Target, the TonB-like protein from Flavobacterium: MKLISRINFKTIVFLALLCLSAKGFAQETENSAIEKQEASKLADVEIKPEFPGGMNGFYKFVGKTFNMPIEASKNKVQGKVYLQFIIEKDGSVNEVIILKDMGYGLGDEAARVLKLSPKWTPASINGKRVRVMYSLPIMIST

Starting minibinder: MKYKQDDLVKKYSPKGVSYIPFYFDGNKYYLEYILYKGIPIFFPPDESFDTIEELEKYLDLVLKV

Structure prediction before any mutation:
């Protein structure tokens, strides 16, 4: 009677400890994995965002699509328009912001061109597509 | 070179930048991305800077928004 009760009690306590340890371990492991995955996303980009045909393809697209504003041509402006935008998980360009304009309608025209962008290859971190920001200048020469 | 990276991160950490992995090839500086508020901001891979000060000016512009 006592020996059987001791075995059963030890078995019950052992199973309870295993359940508690498994739940605590799973929860801690899940939290640690989430934190490590976020750090990996921040530090270990597997696939960088890329325009079709790379930057050469981008410059060709801009050159083909950009309409030089009359006021910019009249004033013979030269310089850079700086833009920033989001590349979404599907590669679409969104949220175009003019960081630095030259006036003469150049910022608005550069933004219009970017809004017509074909889909980019989206960024990937740890095998998952992520939305990212992209910042670039567009060279203006009239 | 490692010293310059730590100084640059320290300068921009109040704006939410945590990583600025620039590369110096012996002649020019290159920067493919930064981590801004946990999100990468990417730059054209062929953009280069003659000095660290030019890179700082560009980062000042990018982070003004």
């Amino acid at each position: 009677m006592k020996l059987i009760s001791r075995i059963n009690f030890k078995t019950i306590v052992f199973l309870a400890l295993l359940c508690l340890s498994a739940k605590g371990f799973a929860q801690e492991t899940e939290n640690s994995a989430i934190e490590k995955q976020e750090a990996s996303k921040l530090a270990d980009v597997e696939i960088k965002p890329e325009f079709p045909g790379g930057m050469n393809g981008f410059y060709k697209f801009v050159g083909k699509t950009f309409n030089m504003p009359i006021e910019a041509s009249k004033n013979k402006v030269q310089g850079k328009v700086y833009l920033q935008f989001i590349i979404e998980k599907d590669g679409s360009v969104n949220e175009v912001i003019i960081l630095k304009d030259m006036g003469y309608g150049l910022g608005d025209e550069a933004a219009r061109v970017l809004k017509l962008s074909p889909k980019w290859t989206p960024a990937s971190i740890n095998g998952k597509r992520v939305r990212v920001m992209y910042s670039l200048p567009i060279m203006i020469s009239t | 070179m490692k010293y310059k990276q730590d100084d640059l991160v320290k300068k921009y950490s109040p704006k939410g930048v945590s990583y600025i992995p620039f590369y110096f090839d012996g002649n020019k500086y290159y920067l493919e991305y930064i981590l801004y508020k946990g999100i990468p901001i990417f730059f054209p891979p062929d953009e280069s800077f003659d000095t660290i000060e030019e890179l700082e000016k560009y980062l000042d512009l990018v982070l003004k928004v």

The structures and the changes in binding described here are all computed predictions, not measurements.

## Mutant 1: p.Glu56Ala

The replacement p.Glu56Ala is predicted to be severely damaging. Glu56, in the binder's second helix, has no lasting contact with the target, yet with alanine there the model finds no reliable placement for the binder. The contacts do not explain this, and the starting sequence remains the working design.

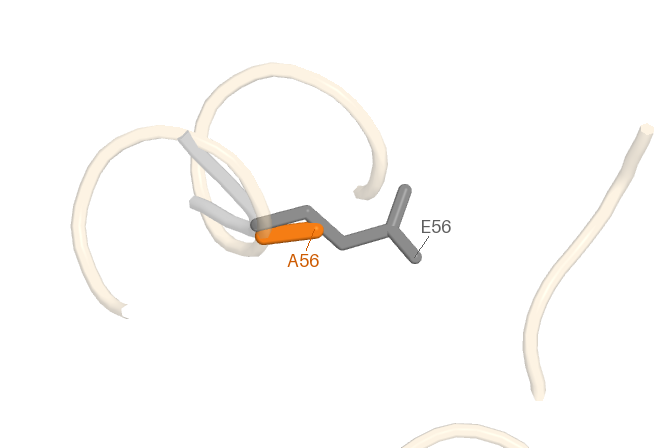
Close-up of p.Glu56Ala laid onto the earlier pose, with the old side chain gray and the new one orange; target residues would be blue, but none is near enough to draw. Here and below, any dashes link polar atoms that lie close in one sampled model; a bond that most other predictions lack is treated as absent in the text.

## Mutant 2: p.Leu61Ile

With p.Leu61Ile, the design is far less likely to bind, by the model. Leu61 reaches from the second helix to rest against target Tyr82, Leu99 and Lys100, whereas the mutant has no dependable bound arrangement. Isoleucine is equally nonpolar but branches closer to the backbone, which may suit both the helix and this patch less well.

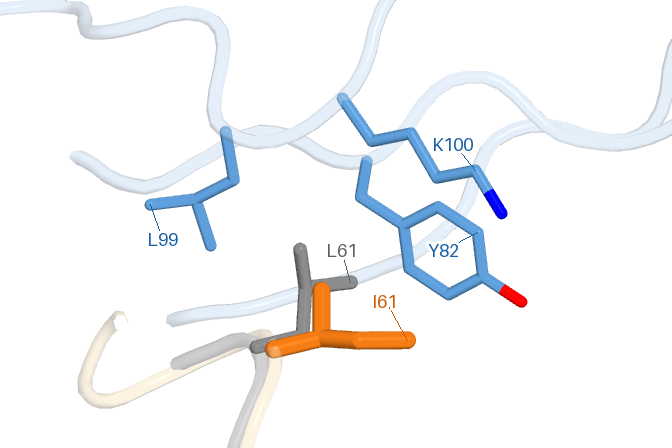
The p.Leu61Ile mutant laid onto the earlier pose, with target Tyr82, Leu99 and Lys100.

## Mutant 3: p.Glu32Gln

The prediction for p.Glu32Gln is that it is strongly damaging. Glu32, in a binder loop, forms a salt bridge with target Lys48. Glutamine keeps nearly the same shape without the negative charge, and the binder's placement becomes uncertain. This suggests that the charge is the useful part of the side chain.

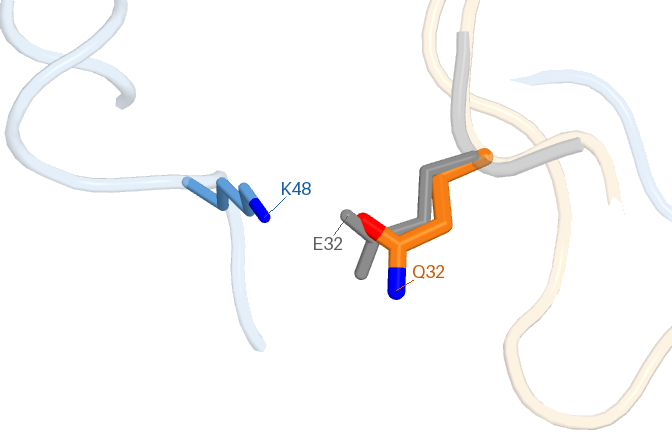
The p.Glu32Gln mutant laid onto the earlier pose, beside target Lys48.

## Mutant 4: p.Phe43Lys

By the model, p.Phe43Lys makes binding much less likely. Phe43, in the loop after the binder's second strand, lies against target Ser135 and has a backbone hydrogen bond to target Tyr134. No convincing complex emerges with lysine, perhaps because a flexible, charged chain cannot stand in for a flat, nonpolar ring.

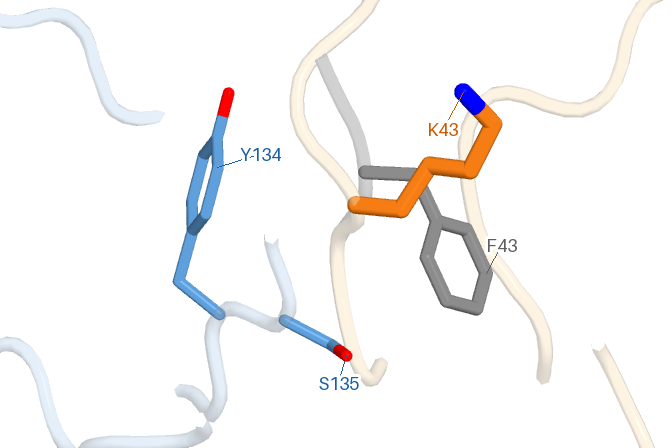
The p.Phe43Lys mutant overlaid on the earlier pose, with target Tyr134 and Ser135.

## Mutant 5: p.Phe43Trp

At the same position, p.Phe43Trp is predicted to be highly damaging. Tryptophan preserves the aromatic character of the ring that meets target Ser135, but the model can no longer place the binder with confidence. Being aromatic is evidently not enough, and the larger ring system may be hard to accommodate.

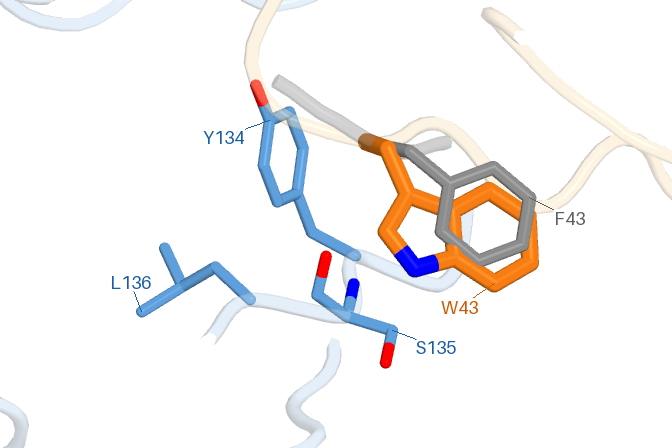
The p.Phe43Trp mutant overlaid on the earlier pose, with target Tyr134, Ser135 and Leu136.

## Mutant 6: p.Phe42Leu

The p.Phe42Leu mutant is far less likely to bind, according to the model. Phe42, in the second strand, sets its ring among target Val45, Lys48, Pro49, Val132 and Tyr134, while its backbone hydrogen-bonds to the backbone of target Met133 and Ser135. With leucine the complex is poorly defined. The smaller side chain probably underfills a site that supports the strand pairing.

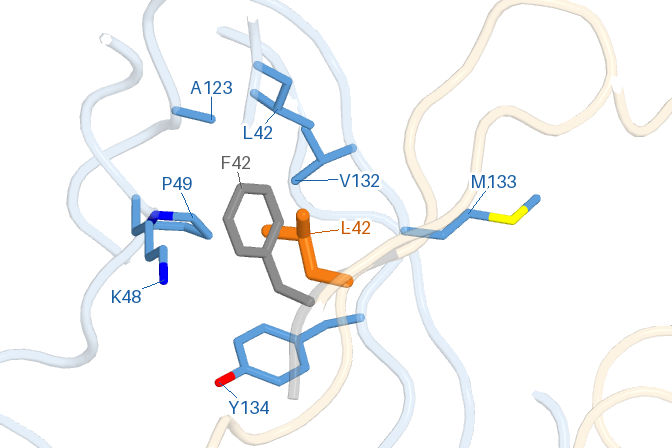
Close-up of p.Phe42Leu with target Leu42, Lys48, Pro49, Ala123, Val132, Met133 and Tyr134.

## Mutant 7: p.Ile41Leu

The replacement p.Ile41Leu is predicted to be very damaging. Ile41, in the second strand, leans on target Met133, and the leucine version yields no trustworthy bound structure. Side chains branched at the beta carbon, as isoleucine is, tend to favor strands, so leucine may hold this segment less well in its pairing shape.

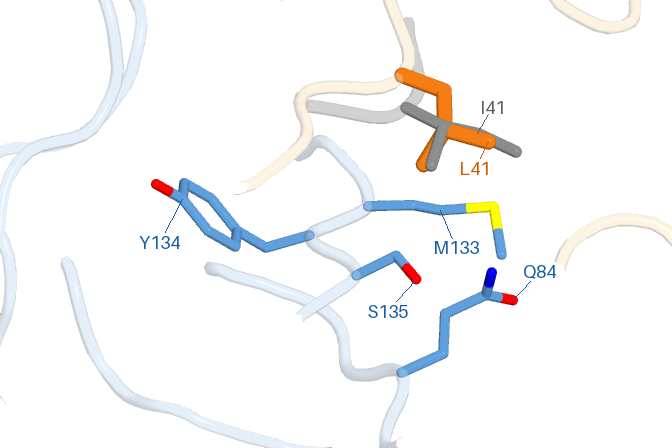
The p.Ile41Leu mutant laid onto the earlier pose, with target Gln84, Met133, Tyr134 and Ser135.

## Mutant 8: p.Val62Leu

With p.Val62Leu, modelled binding becomes much less likely. Val62, in the second helix, only grazes target Gln84, Leu99 and Ser135. Leucine is longer, but it leaves the binder without a reliable placement. Crowding is possible, although such faint contacts do little to explain so large an effect.

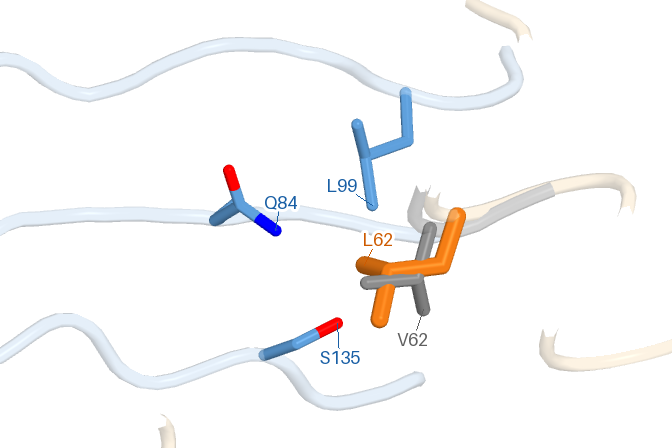
The p.Val62Leu mutant laid onto the earlier pose, with target Gln84, Leu99 and Ser135.

## Mutant 9: p.Pro40Ile

The replacement p.Pro40Ile is predicted to be advantageous. Like the proline, Ile40 in the second strand touches target Val132 and hydrogen-bonds, backbone to backbone, with target Met133. The new contact comes from its neighbor, binder Ile39, which now rests on Met133. Proline restricts the backbone and lacks an amide hydrogen, so isoleucine plausibly allows a more regular strand while staying nonpolar. This mutant becomes the working design.

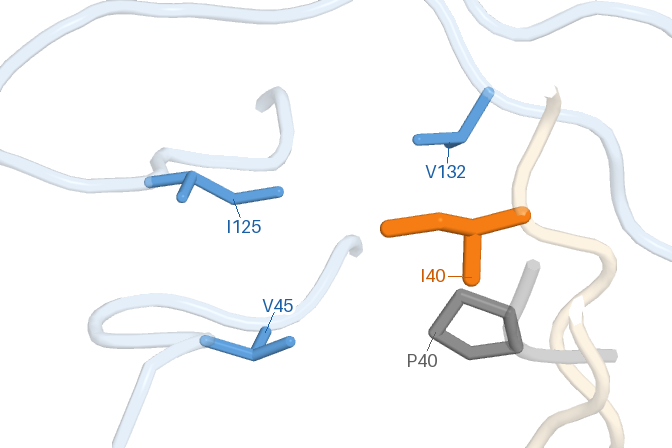
Close-up of p.Pro40Ile with target Val45, Ile125 and Val132.

## Mutant 10: p.Tyr23Glu

Added to the new working design, p.Tyr23Glu is predicted to be severely damaging. Tyr23 lies in a binder loop and makes no persistent contact with the target, yet glutamate leaves the bound arrangement in doubt. No lost contact accounts for this, so an effect on the binder's own structure is one possibility.

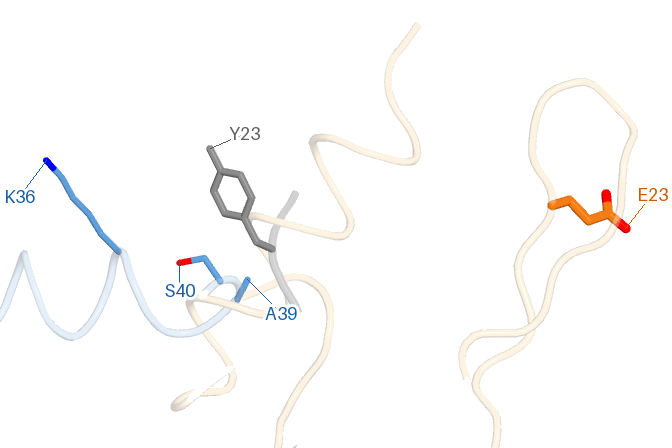
The p.Tyr23Glu mutant overlaid on the earlier pose, with target Lys36, Ala39 and Ser40.

## Mutant 11: p.Phe43Leu

The p.Phe43Leu mutant is less likely to bind than the working design, by the model. Leucine sits against target Ser135 as phenylalanine does, so the contacts do not distinguish them. Taken with lysine and tryptophan, which were tried on the starting sequence, the result suggests that this loop position prefers a nonpolar group of phenylalanine's size and shape.

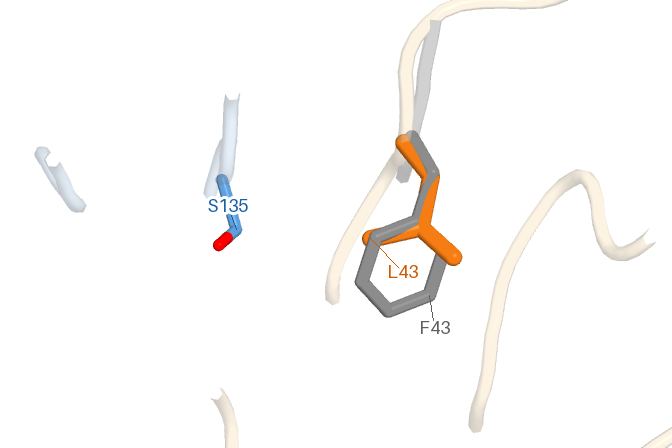
Close-up of p.Phe43Leu beside target Ser135, with the old binder laid onto the new pose.

## Mutant 12: p.Phe42Leu

Tried again, now with Ile40 in the binder, p.Phe42Leu is predicted to be strongly damaging. Leucine keeps the backbone hydrogen bonds to target Met133 and Ser135 and still meets target Pro49, Val132 and Tyr134, but it no longer reaches Val45 or Lys48. The binder also shifts, so that its Tyr33 leaves target Leu42 and its Pro44 leaves target Met55. The full ring appears to set the binder's orientation in a way that strand pairing alone cannot.

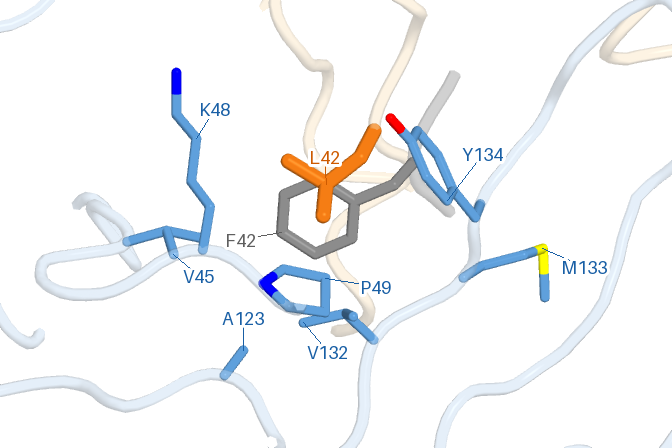
Close-up of p.Phe42Leu with target Val45, Lys48, Pro49, Ala123, Val132, Met133 and Tyr134.

## Mutant 13: p.Tyr23Lys

The replacement p.Tyr23Lys is predicted to be tolerated, with binding about as likely as before. Neither residue engages the target steadily from this loop. The ring is therefore dispensable, and the contrast with glutamate may reflect charge or lysine's longer nonpolar stem. The working design keeps Tyr23.

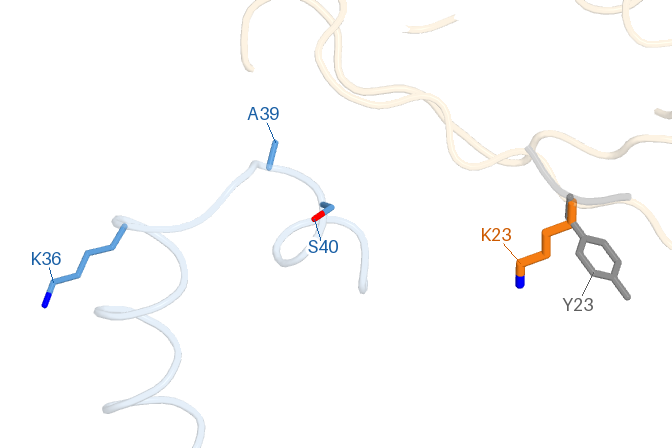
Close-up of p.Tyr23Lys with target Lys36, Ala39 and Ser40.

## Mutant 14: p.Gln5Asn

By the model, p.Gln5Asn leaves the likelihood of binding essentially unchanged. Position 5 is in the binder's first helix, and neither amide makes a lasting target contact. Shortening a polar side chain away from the interface would be expected to matter little. The replacement is not carried forward.

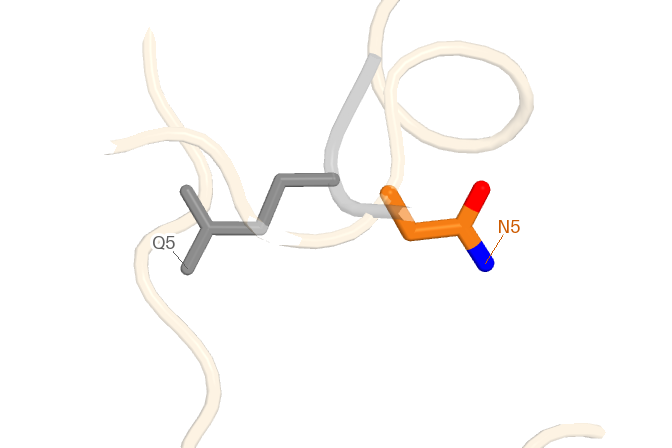
Close-up of p.Gln5Asn, with the old binder laid onto the new pose and no target residue near enough to draw.

## Mutant 15: p.Ile39Met

With p.Ile39Met, the design is much less likely to bind, by the model. Ile39 in the second strand contacts target Met133. Methionine retains that contact and adds target Val132, while binder Val65 settles against target Leu99. These gains do not explain the outcome. As at position 41, giving up a beta-branched residue may weaken the strand.

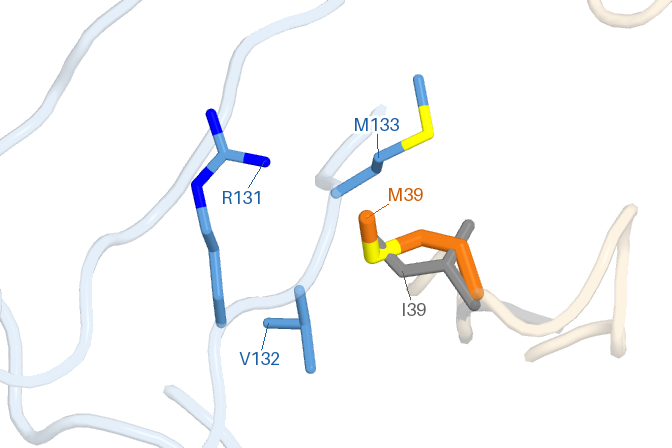
Close-up of p.Ile39Met near target Arg131, Val132 and Met133, with the old binder laid onto the new pose.

## Mutant 16: p.Pro44Leu

The replacement p.Pro44Leu is predicted to be highly damaging. Pro44, in the loop beyond the second strand, nestles against target Met55, Tyr134 and Leu136. Leucine is also nonpolar, but gives no well-defined complex. Proline's compact ring probably both fits this patch and fixes the path of the loop.

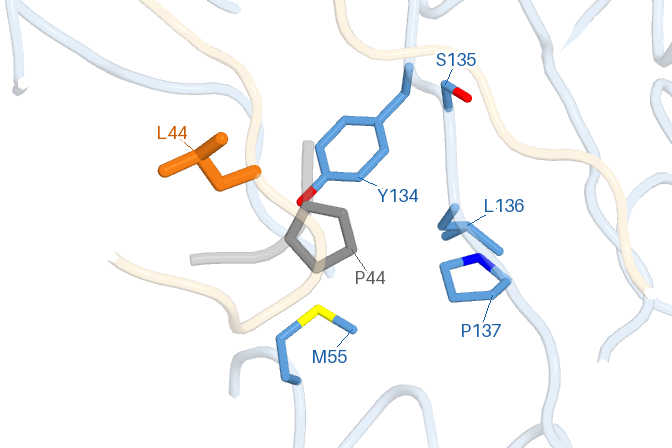
The p.Pro44Leu mutant laid onto the earlier pose, with target Met55, Tyr134, Ser135, Leu136 and Pro137.

## Mutant 17: p.Tyr33Phe

The model finds p.Tyr33Phe far less likely to bind than the working design. Tyr33, in the binder's first strand, rests on target Leu42. Phenylalanine lacks only the hydroxyl, yet the binder's position becomes uncertain. The contact with Leu42 does not explain this, since the ring is retained, and the hydroxyl may have a role of its own.

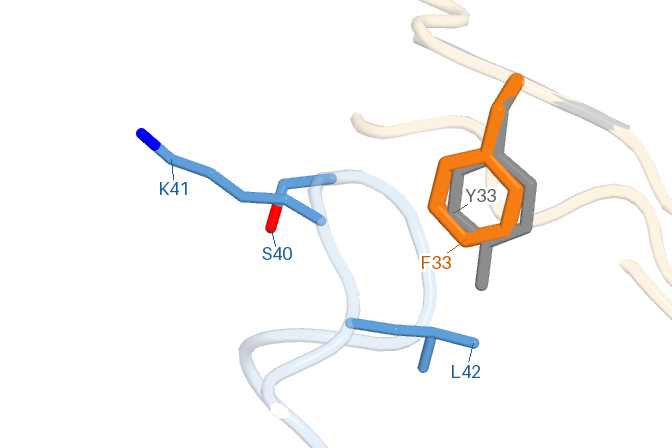
The p.Tyr33Phe mutant overlaid on the earlier pose, with target Ser40, Lys41 and Leu42.

## Mutant 18: p.Tyr23Asn

For p.Tyr23Asn, the predicted effect is severely damaging. Binder Tyr23 has no stable target contact to lose, but asparagine produces no credible complex. Because asparagine is neutral, negative charge cannot be the whole problem in this loop. Tyrosine and lysine both offer more nonpolar surface than glutamate or asparagine, which might help support the local structure.

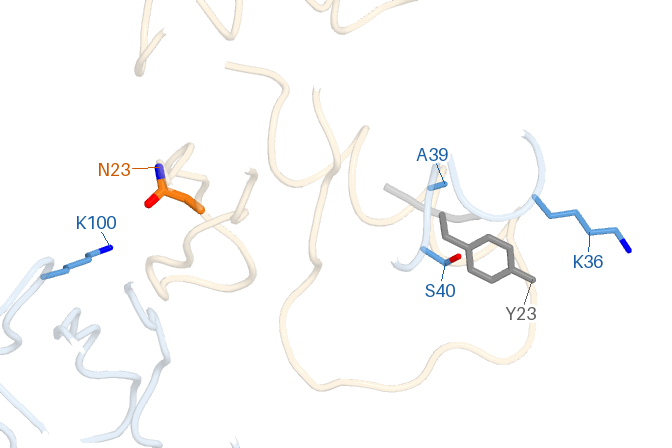
The p.Tyr23Asn mutant laid onto the earlier pose, with target Lys36, Ala39, Ser40 and Lys100.

## Mutant 19: p.Tyr33Ser

The replacement p.Tyr33Ser is predicted to be strongly advantageous. Tyr33 lies against target Leu42, whereas serine only brushes it. Elsewhere, binder Ser18 and Tyr19 gain backbone hydrogen bonds to target Glu38, Tyr19 also presses against Glu38, and binder Ile40 loses its contact with target Val132.

Removing the ring from the first strand may let the loop carrying Ser18 and Tyr19 approach the target's helix. Serine also keeps a hydroxyl, while phenylalanine keeps the bulk without it, so both small size and polarity may contribute. This mutant becomes the working design.

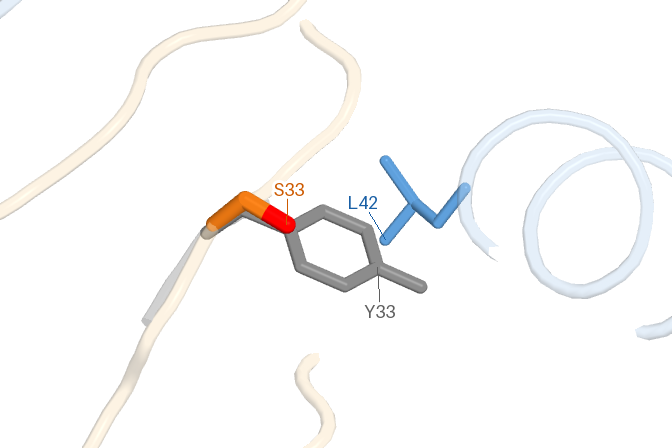
Close-up of p.Tyr33Ser beside target Leu42, with the old binder laid onto the new pose.

## The resulting design

The best design overall is p.Tyr33Ser + p.Pro40Ile. By the model, it is far more likely to bind than the starting minibinder, and its interface is predicted with confidence.

Final sequence: MKYKQDDLVKKYSPKGVSYIPFYFDGNKYYLESILYKGIIIFFPPDESFDTIEELEKYLDLVLKV

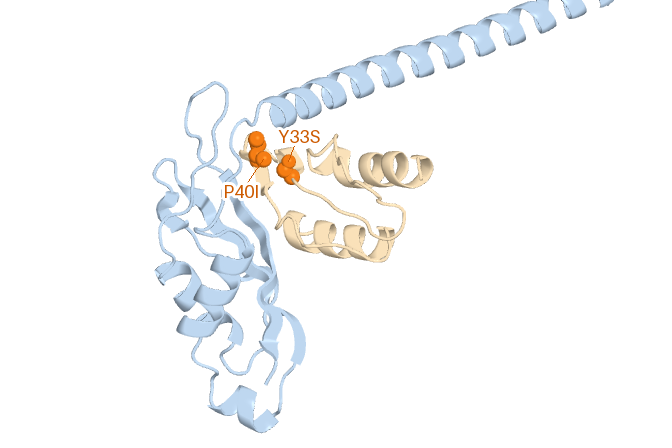
The whole final complex, with the target pale blue, the binder pale orange and the side chains of p.Tyr33Ser + p.Pro40Ile as orange spheres.

## What the predictions favor

The predictions favor a binder strand that pairs with the target backbone at Met133 and Ser135. Isoleucine is preferred at binder positions 39, 40 and 41, followed by Phe42, whose ring spans target Val45, Lys48, Pro49, Val132 and Tyr134. The next loop does best with Phe43 against target Ser135 and the compact Pro44 against target Met55, Tyr134 and Leu136.

Around this core, they favor a negative charge at binder position 32 for target Lys48, leucine at 61 against target Tyr82 and Lys100, and valine at 62. A small, polar serine at 33 goes with binder Ser18 and Tyr19 engaging the target helix at Glu38. In the final model, binder Asp46 and Tyr58 also hydrogen-bond to target Tyr59 and Ser135 respectively, and binder Glu47 forms a salt bridge with target Lys80, though no mutant tests these residues.

The changes to avoid in the binder, by the model, are shrinking Phe42, resizing or charging Phe43, neutralizing Glu32, giving up beta branching at positions 39 to 41, and placing phenylalanine at 33 or leucine at 44. Conservative swaps in the second helix also carry risk, as do some positions with no steady target contact: Glu56 is strongly preferred to alanine, and position 23 accepts tyrosine or lysine but neither glutamate nor asparagine.